Biochemist: The target is a plasmid stabilization system protein from Acidicapsa dinghuensis: MRIRWLRQALRTLDEEATYIAADDKTAARLVVGRILEAVERLSEQPGAGRPGRVPGTRELVVRNTRYILPYRVRGDTIEILRVFHASRRPPKRW

The starting nanobody, numbered sequentially like the target, is: DVQLVESGGGLVQAGGSLRVSCAASGRTFDIRSMGWFRQAPGKEREFVAAIYWIWDVTYYADSVKGRFTISRDSAKNTVYLQMNSLKPEDTAVYYCAALNNPSKISVSEDDEDAYWGQGTQVTVSS

Computed backbone of the complex, before any changes:
Amino acid sequence: MRIRWLRQALRTLDEEATYIAADDKTAARLVVGRILEAVERLSEQPGAGRPGRVPGTRELVVRNTRYILPYRVRGDTIEILRVFHASRRPPKRW
Amino acid sequence: DVQLVESGGGLVQAGGSLRVSCAASGRTFDIRSMGWFRQAPGKEREFVAAIYWIWDVTYYADSVKGRFTISRDSAKNTVYLQMNSLKPEDTAVYYCAALNNPSKISVSEDDEDAYWGQGTQVTVSS
């Protein structure tokens, strides 16, 4: 399946990576790599996430990180909605 | 618009090395990844390598892993592909691609968010 990153998902990826890089650039690269790898696996298994807290969405826990990827499937495309830190309170809408 | 210009292709003997480069110009601030694809005669275009622009996270096709290295110049909008231990099977036109997302998946001529160069020929003689 195809992967489409929504603009907000790209923005939150960069923001979270920048936050980590302020303390440890190597850690930031590892986390970004794990997120991107999880997205690649999602293209093979679009149902791998759990039902999302927002209706019509799913959520993938990125292993060995504190991040969750809310996403949705539209036709042959998986839309990545955010890169979201699991310690934060989720919004009502993405 | 983004313009991509490849260079550095040529003829090389098997076991040899070659470095190709791709310079991006135009509206480059939206680029999130750059990469290389290749197309041999009679075959479909296939992924070779990509790099996520900001964080230097790299991806490789299994067929080139350990032999090819993708990198970028932090001061330029330029990506490089260092190709070592070249095989006749590596013979192809090598295309540079730029994407506004960090995924390597399904970068094809149908992808509206992809920019493509004109290609550079790499020929590996036996």

Structural biologist: All the structures and changes in binding here come from computation, not measurement.

Biochemist: My colleague expects the nanobody's D110→W mutant to bind more poorly than the starting design. Is that true?

Structural biologist: No, predicted binding is comparable. The starting design has no reliably modelled position on the target, and the new CDR3 tryptophan finds no lasting partner for its large ring. The starting design remains the parent, the one each mutant is built on and compared with.

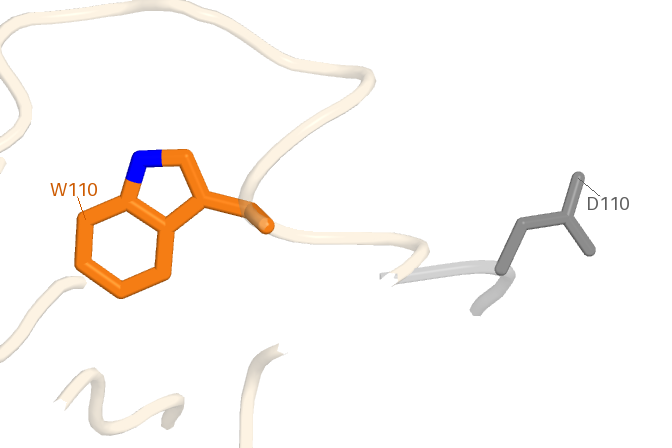
D110→W, with no target residue near enough to draw; close-ups show old side chains in gray, new ones in orange and target residues in blue. The close-ups each come from a single predicted structure, whose polar contacts are dashed; the description keeps to bonds found in a majority of the models.

Biochemist: Characterise the effect of R32→H together with I54→R.

Structural biologist: Favourable: predicted binding improves, and a defined complex emerges. In CDR1, H32 rests against the target's L10, while in CDR2, R54 forms a salt bridge with the target's D14. Putting a positive charge beside that carboxylate plausibly helps, but the replacements arrive together, so neither can take the credit. This mutant becomes the parent.

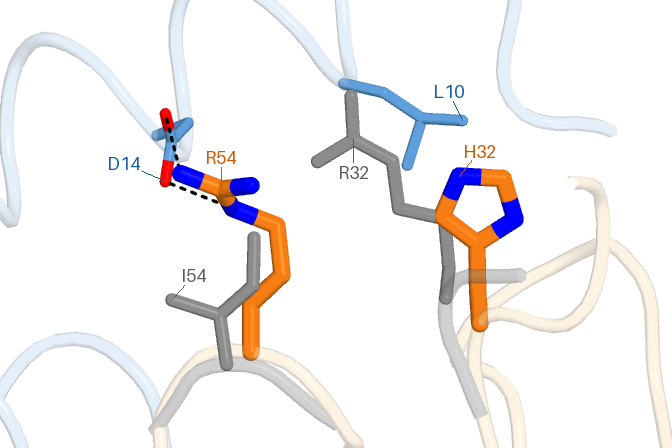
R32→H and I54→R, with target residues L10 and D14.

Biochemist: Would the S106→P mutant bind less well than the parent?

Structural biologist: Yes, less well, by prediction. The CDR3 serine lies against the target's I3, and with proline the nanobody can no longer be placed with confidence. Proline restricts the backbone and lacks an amide hydrogen, so it may disturb the loop's shape.

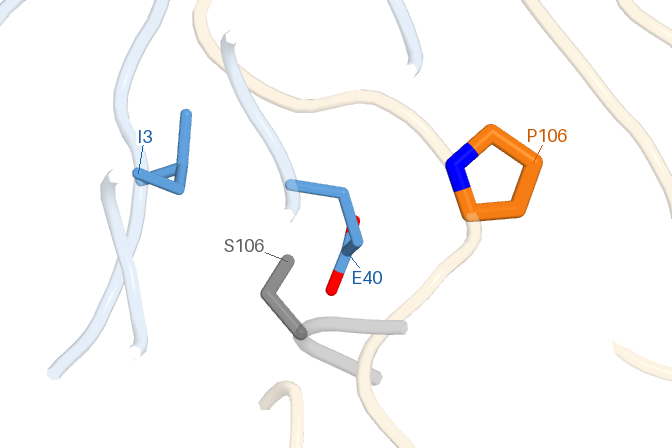
S106→P, overlaid on the parent's pose, with target residues I3 and E40.

Biochemist: Your verdict on W55→Q with I105→L?

Structural biologist: Detrimental in the model, which finds no convincing complex. The parent's W55, in CDR2, touches the target's A17, T18, A21 and V32, and hydrogen-bonds to D14 and, through backbone, R29. In CDR3, I105 meets the target's E40. Losing the broad indole surface is a plausible cause, though this pair cannot separate the two effects.

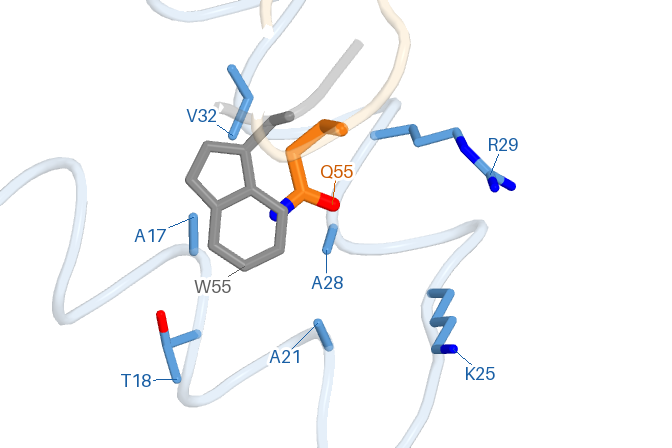
W55→Q, with target residues including A17, T18, A21, R29 and V32.

Biochemist: How would binding shift if the nanobody took on H32→Y?

Structural biologist: It is predicted to stay about level. Either ring leans on the target's L10, so the larger one apparently adds nothing useful. The parent keeps histidine.

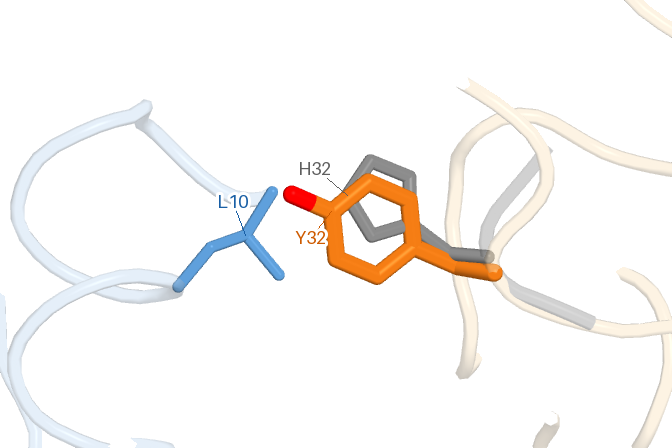
H32→Y, with target residue L10.

Biochemist: My colleague suspects that I105→R weakens binding. Do you agree?

Structural biologist: No, it is predicted to bind more strongly. Isoleucine sits against the target's E40, with a backbone hydrogen bond there, whereas arginine hydrogen-bonds to the target's S43. The nanobody's N101 also gains a bond to the backbone of target W5. A long, positive side chain probably suits this polar, acidic patch. R105 joins the parent.

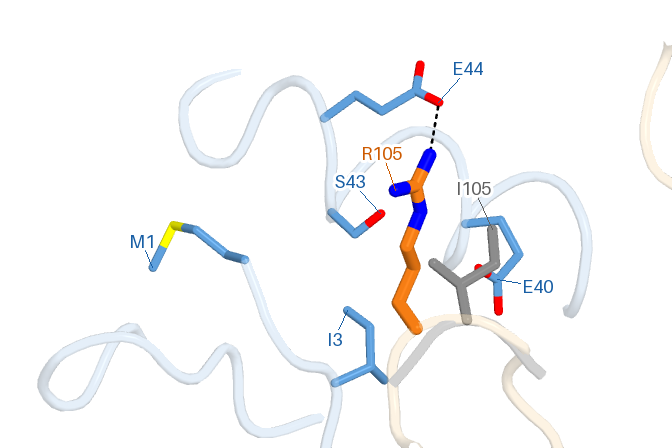
I105→R, with target residues M1, I3, E40, S43 and E44.

Biochemist: How would you describe the effect of N100→Y?

Structural biologist: Unfavourable: computed binding suffers. Both side chains at this CDR3 position only graze the target's L10, while over in CDR2, V57 loses contact with the target's R29. The local contacts do not explain the decline.

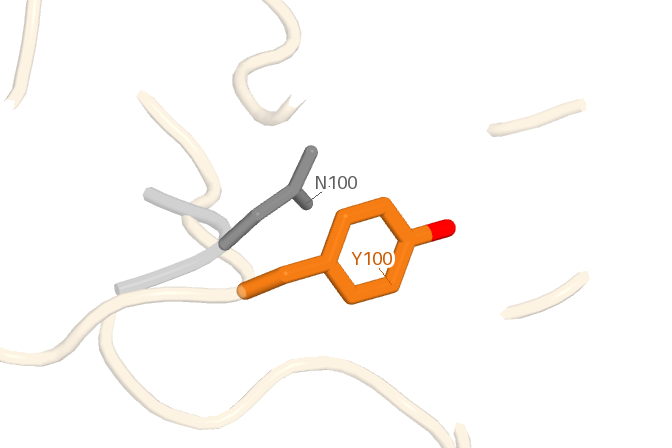
N100→Y, with no target residue close enough to show.

Biochemist: Would a mutant with W55→Q and D113→E bind less well than the parent?

Structural biologist: Yes, far less well, the model says. Of tryptophan's partners on the target, glutamine keeps only A17. In CDR3, glutamate fails to preserve D113's salt bridge to the target's R4, despite its identical charge. Hydrogen bonds from the nanobody's N101 and K104 to target W5 and E40 also disappear. Either replacement could contribute.

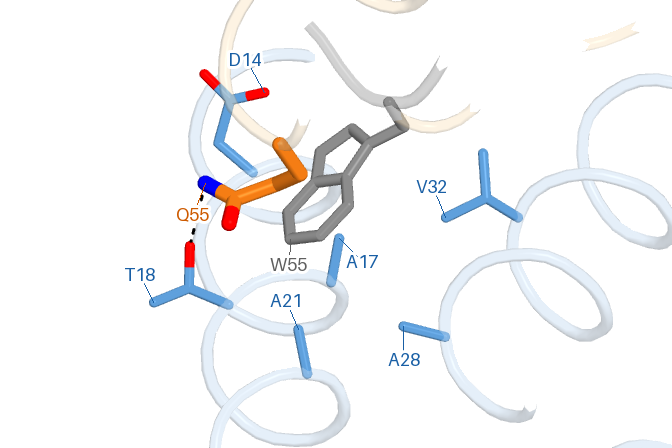
W55→Q, with target residues D14, A17, T18, A21, A28 and V32.

Biochemist: What is the verdict on R105→Y?

Structural biologist: Predicted to be detrimental. The hydrogen bond to the target's S43 goes, tyrosine settles on nothing in its place, and the nanobody's V57 parts from target R29. That fits the idea that this patch prefers a flexible, charged group.

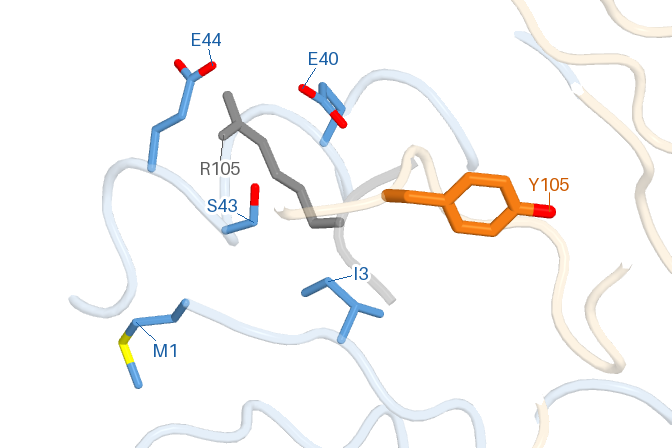
R105→Y, with target residues M1, I3, E40, S43 and E44.

Biochemist: How would binding move with D56→S and R105→Y combined?

Structural biologist: It is expected to weaken greatly. In CDR2, serine retains the backbone hydrogen bond to the target's R29. Tyrosine now lies against target E40 instead of bonding to S43, and the nanobody's S103 leaves target I3. Since R105→Y alone costs less, D56→S seems to add harm in this setting, although its own contact does not show why.

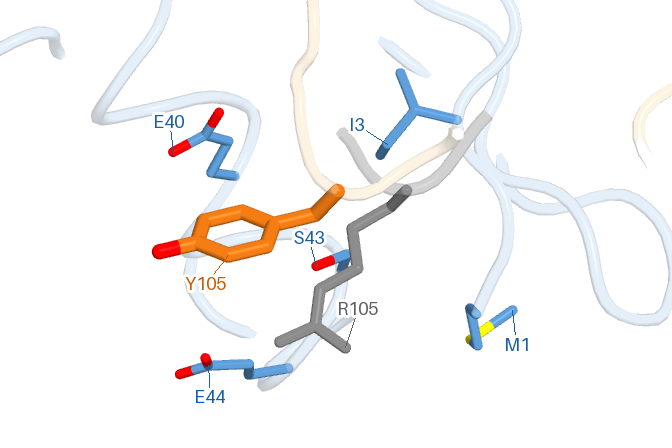
R105→Y in the double mutant, with target residues M1, I3, E40, S43 and E44.

Biochemist: Is it true, as my colleague thinks, that the Y52→W mutant binds more poorly than the parent?

Structural biologist: Yes, the prediction sides with your colleague. In CDR2, Y52 nestles among the target's L13, V32 and L36 and hydrogen-bonds to its D14. Tryptophan keeps only the leucines, and the nanobody's R54 and V57 lose packing with target D14 and R29. The bulkier ring may unsettle its neighbours.

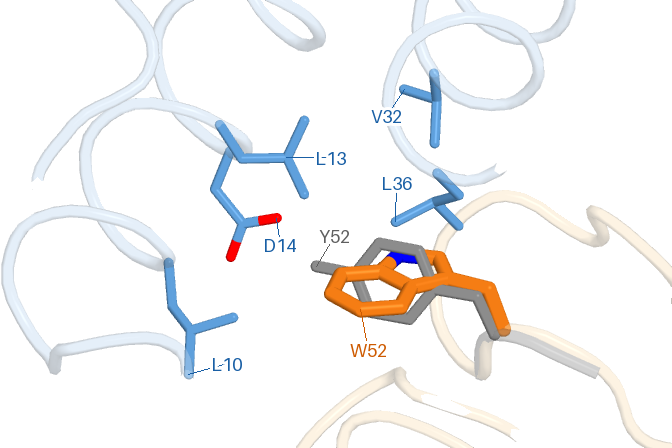
Y52→W, with target residues L10, L13, D14, V32 and L36.

Biochemist: Characterise what W55→Y does to binding.

Structural biologist: Very unfavourable: modelled binding drops sharply. Tyrosine still touches the target's A17 and A21 and makes new hydrogen bonds to T18, but loses V32 and the bond to D14. The nanobody's N101 also rearranges its bonds, to target I3 and W5. The new bonds apparently cannot replace the indole's fit.

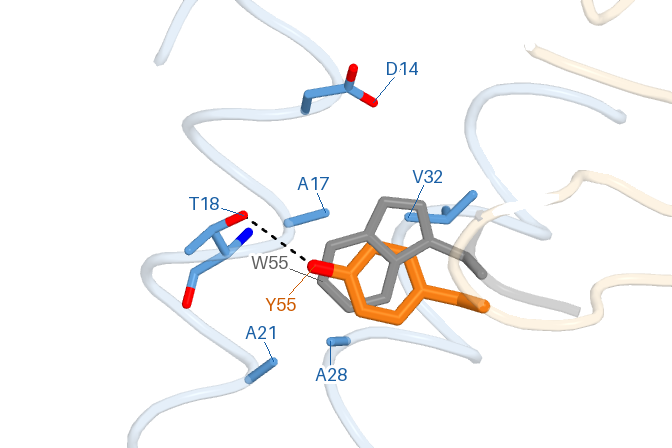
W55→Y, with target residues D14, A17, T18, A21, A28 and V32.

Biochemist: Would Y52→L leave the nanobody binding less well?

Structural biologist: Yes, that is the prediction. Leucine reaches only the target's L36, giving up L13, V32 and the D14 hydrogen bond, though the nanobody's W55 gains packing against D14. With both larger and smaller replacements losing, the site seems to favour tyrosine's ring and hydroxyl.

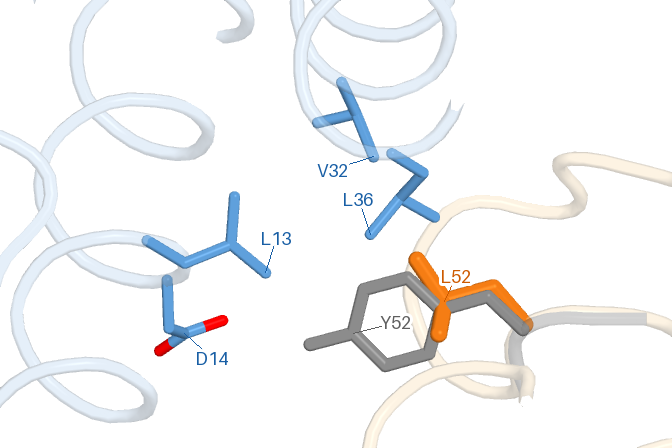
Y52→L, with target residues L13, D14, V32 and L36.

Biochemist: And your verdict on Y52→L plus R54→Y?

Structural biologist: Strongly detrimental by prediction, with no dependable placement of the nanobody. The parent's R54 makes a salt bridge to target D14 and a hydrogen bond to T18, so this mutant removes D14's partners at both positions. The decline exceeds that of Y52→L alone, suggesting that the arginine matters too.

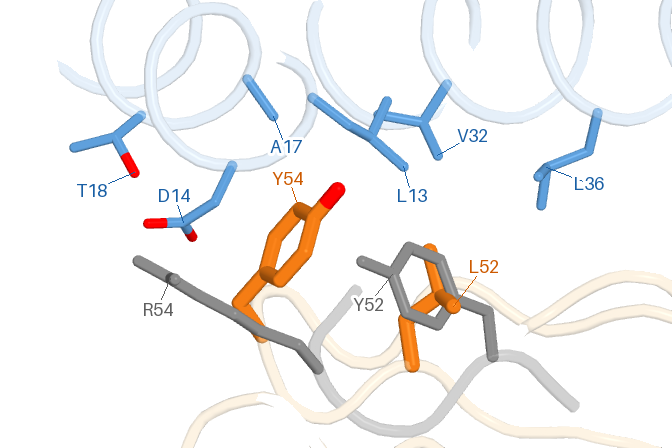
Y52→L and R54→Y, with target residues L13, D14, A17, T18, V32 and L36.

Biochemist: How would binding respond to N101→W?

Structural biologist: It would likely weaken, according to the model. This CDR3 residue still touches the target's W5 but no longer hydrogen-bonds to its backbone. The nanobody's P102 gains a backbone bond to W5, yet V57 and S103 lose target R29 and I3. A small polar side chain may simply fit better.

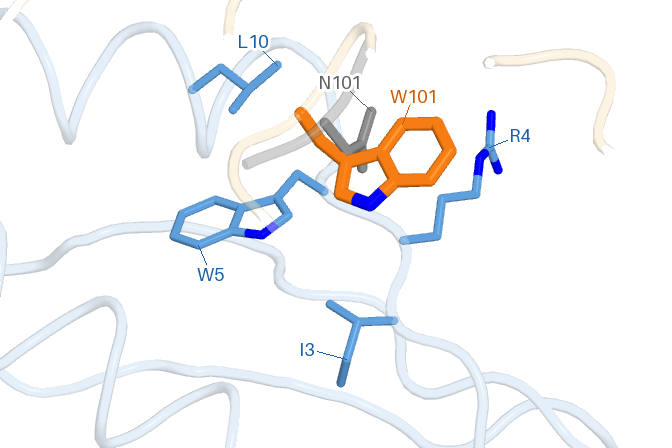
N101→W, with target residues I3, R4, W5 and L10.

Biochemist: My colleague reckons that D111→T reduces binding. What is your opinion?

Structural biologist: Yes, computed binding is weaker. In CDR3, D111 forms a salt bridge with the target's R2, whereas neutral threonine has no stable partner. The nanobody's V57 also loses target R29. The missing charge pair is the simplest explanation.

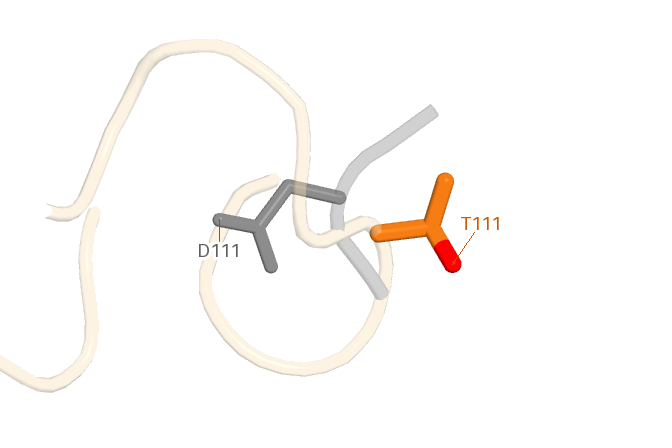
D111→T, with no target residue within drawing range.

Biochemist: Describe the effect of W55→L with P102→R.

Structural biologist: Highly unfavourable: predicted binding falls steeply, and no trustworthy complex remains. Leucine cannot supply the indole's breadth or its hydrogen bond to target D14. In CDR3, P102 sits among the target's W5, L10 and L36, hydrophobic surroundings that probably suit arginine poorly. The blame cannot be divided between them.

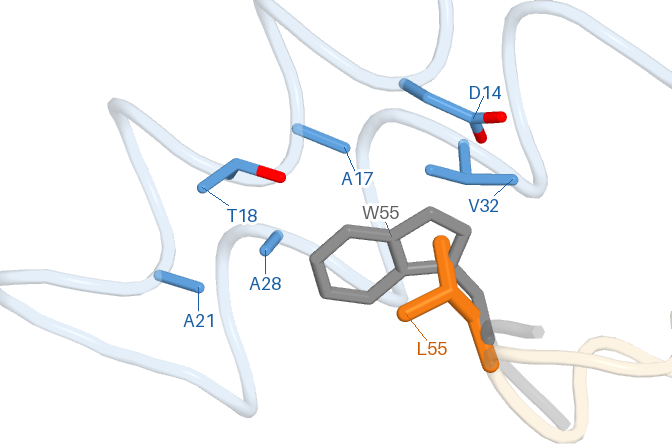
W55→L, overlaid on the parent's pose, with target residues D14, A17, T18, A21, A28 and V32.

Biochemist: Would the T58→P mutant bind less well than the parent?

Structural biologist: No, it is predicted to bind far better. Neither residue at this CDR2 position holds a contact with the target, but the nanobody shifts. Its F47, Y52 and Y59 gain packing against target E40, D14 and E37, respectively. Meanwhile Y52 and W55 release target V32, and N101 loses its bond to the backbone of target W5. Proline may stiffen the backbone in a helpful shape, though that is an inference. This is the new parent.

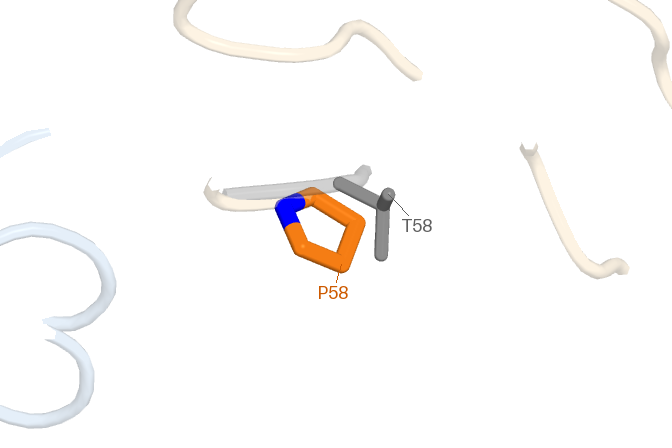
T58→P, with no target residue near enough to appear.

Biochemist: Verdict on V57→Y?

Structural biologist: Severely detrimental in the prediction. The CDR2 valine fits against the target's R29 and V32, whereas tyrosine meets G33 and L36 and the nanobody moves. Some contacts form, including a hydrogen bond from its R54 to target T18. However, R54 loses the salt bridge to target D14, and F47 and Y52 lose packing with target E40 and D14. The ring is probably too large for valine's place.

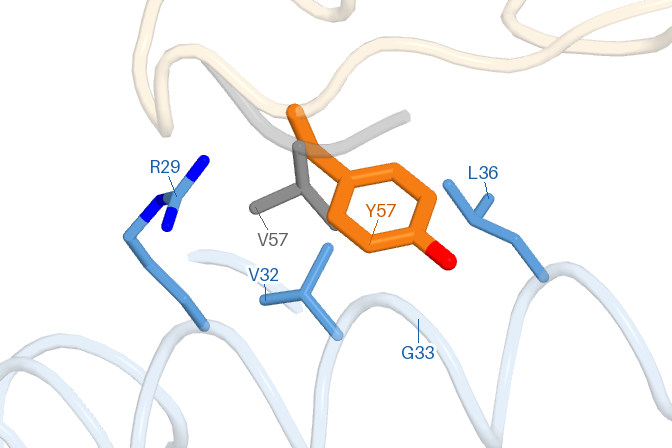
V57→Y, with target residues R29, V32, G33 and L36.

Biochemist: Which design comes out best overall?

Structural biologist: The one carrying R32→H, I54→R, T58→P and I105→R, which is confidently placed and predicted to bind far better than the start: DVQLVESGGGLVQAGGSLRVSCAASGRTFDIHSMGWFRQAPGKEREFVAAIYWRWDVPYYADSVKGRFTISRDSAKNTVYLQMNSLKPEDTAVYYCAALNNPSKRSVSEDDEDAYWGQGTQVTVSS

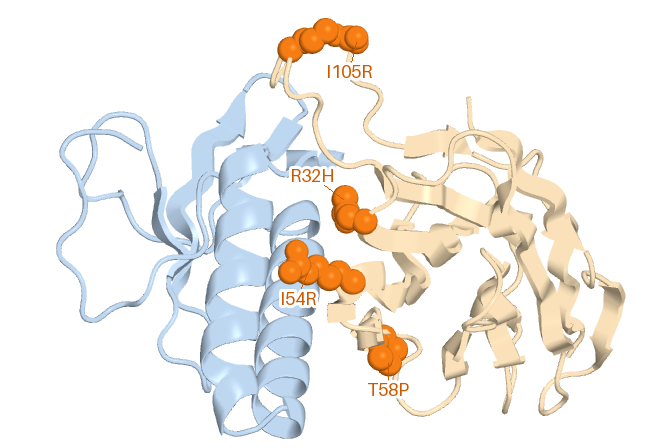
The whole final complex, with the target in pale blue, the nanobody in pale orange and side chains that differ from the start as orange spheres.

Biochemist: So what does this target want from a binder?

Structural biologist: The predictions favour a CDR2 gathered around the target's D14. Tyrosine at 52 and tryptophan at 55 hydrogen-bond to it while covering nearby helical surface, and arginine at 54 supplies the opposite charge. They also favour a compact valine at 57 and proline at 58, which seems to act indirectly.

Elsewhere, histidine or tyrosine serves at 32, against target L10. In CDR3, arginine is preferred at 105 and the original residues at 100, 101, 106 and 111, although those comparisons precede the shift in pose and none of these is a listed partner in the final interface. There, P102 lies against target L6, R7 and L10, and D113 pairs with target R2 and R4. The framework's D62 and K65 form salt bridges with target R41 and E37, though no mutant probes them.

The predictions argue against replacing Y52 or W55, putting proline at 106, or removing charges that pair with the target. Nor is bulk a shortcut: no replacement with tyrosine or tryptophan improves modelled binding.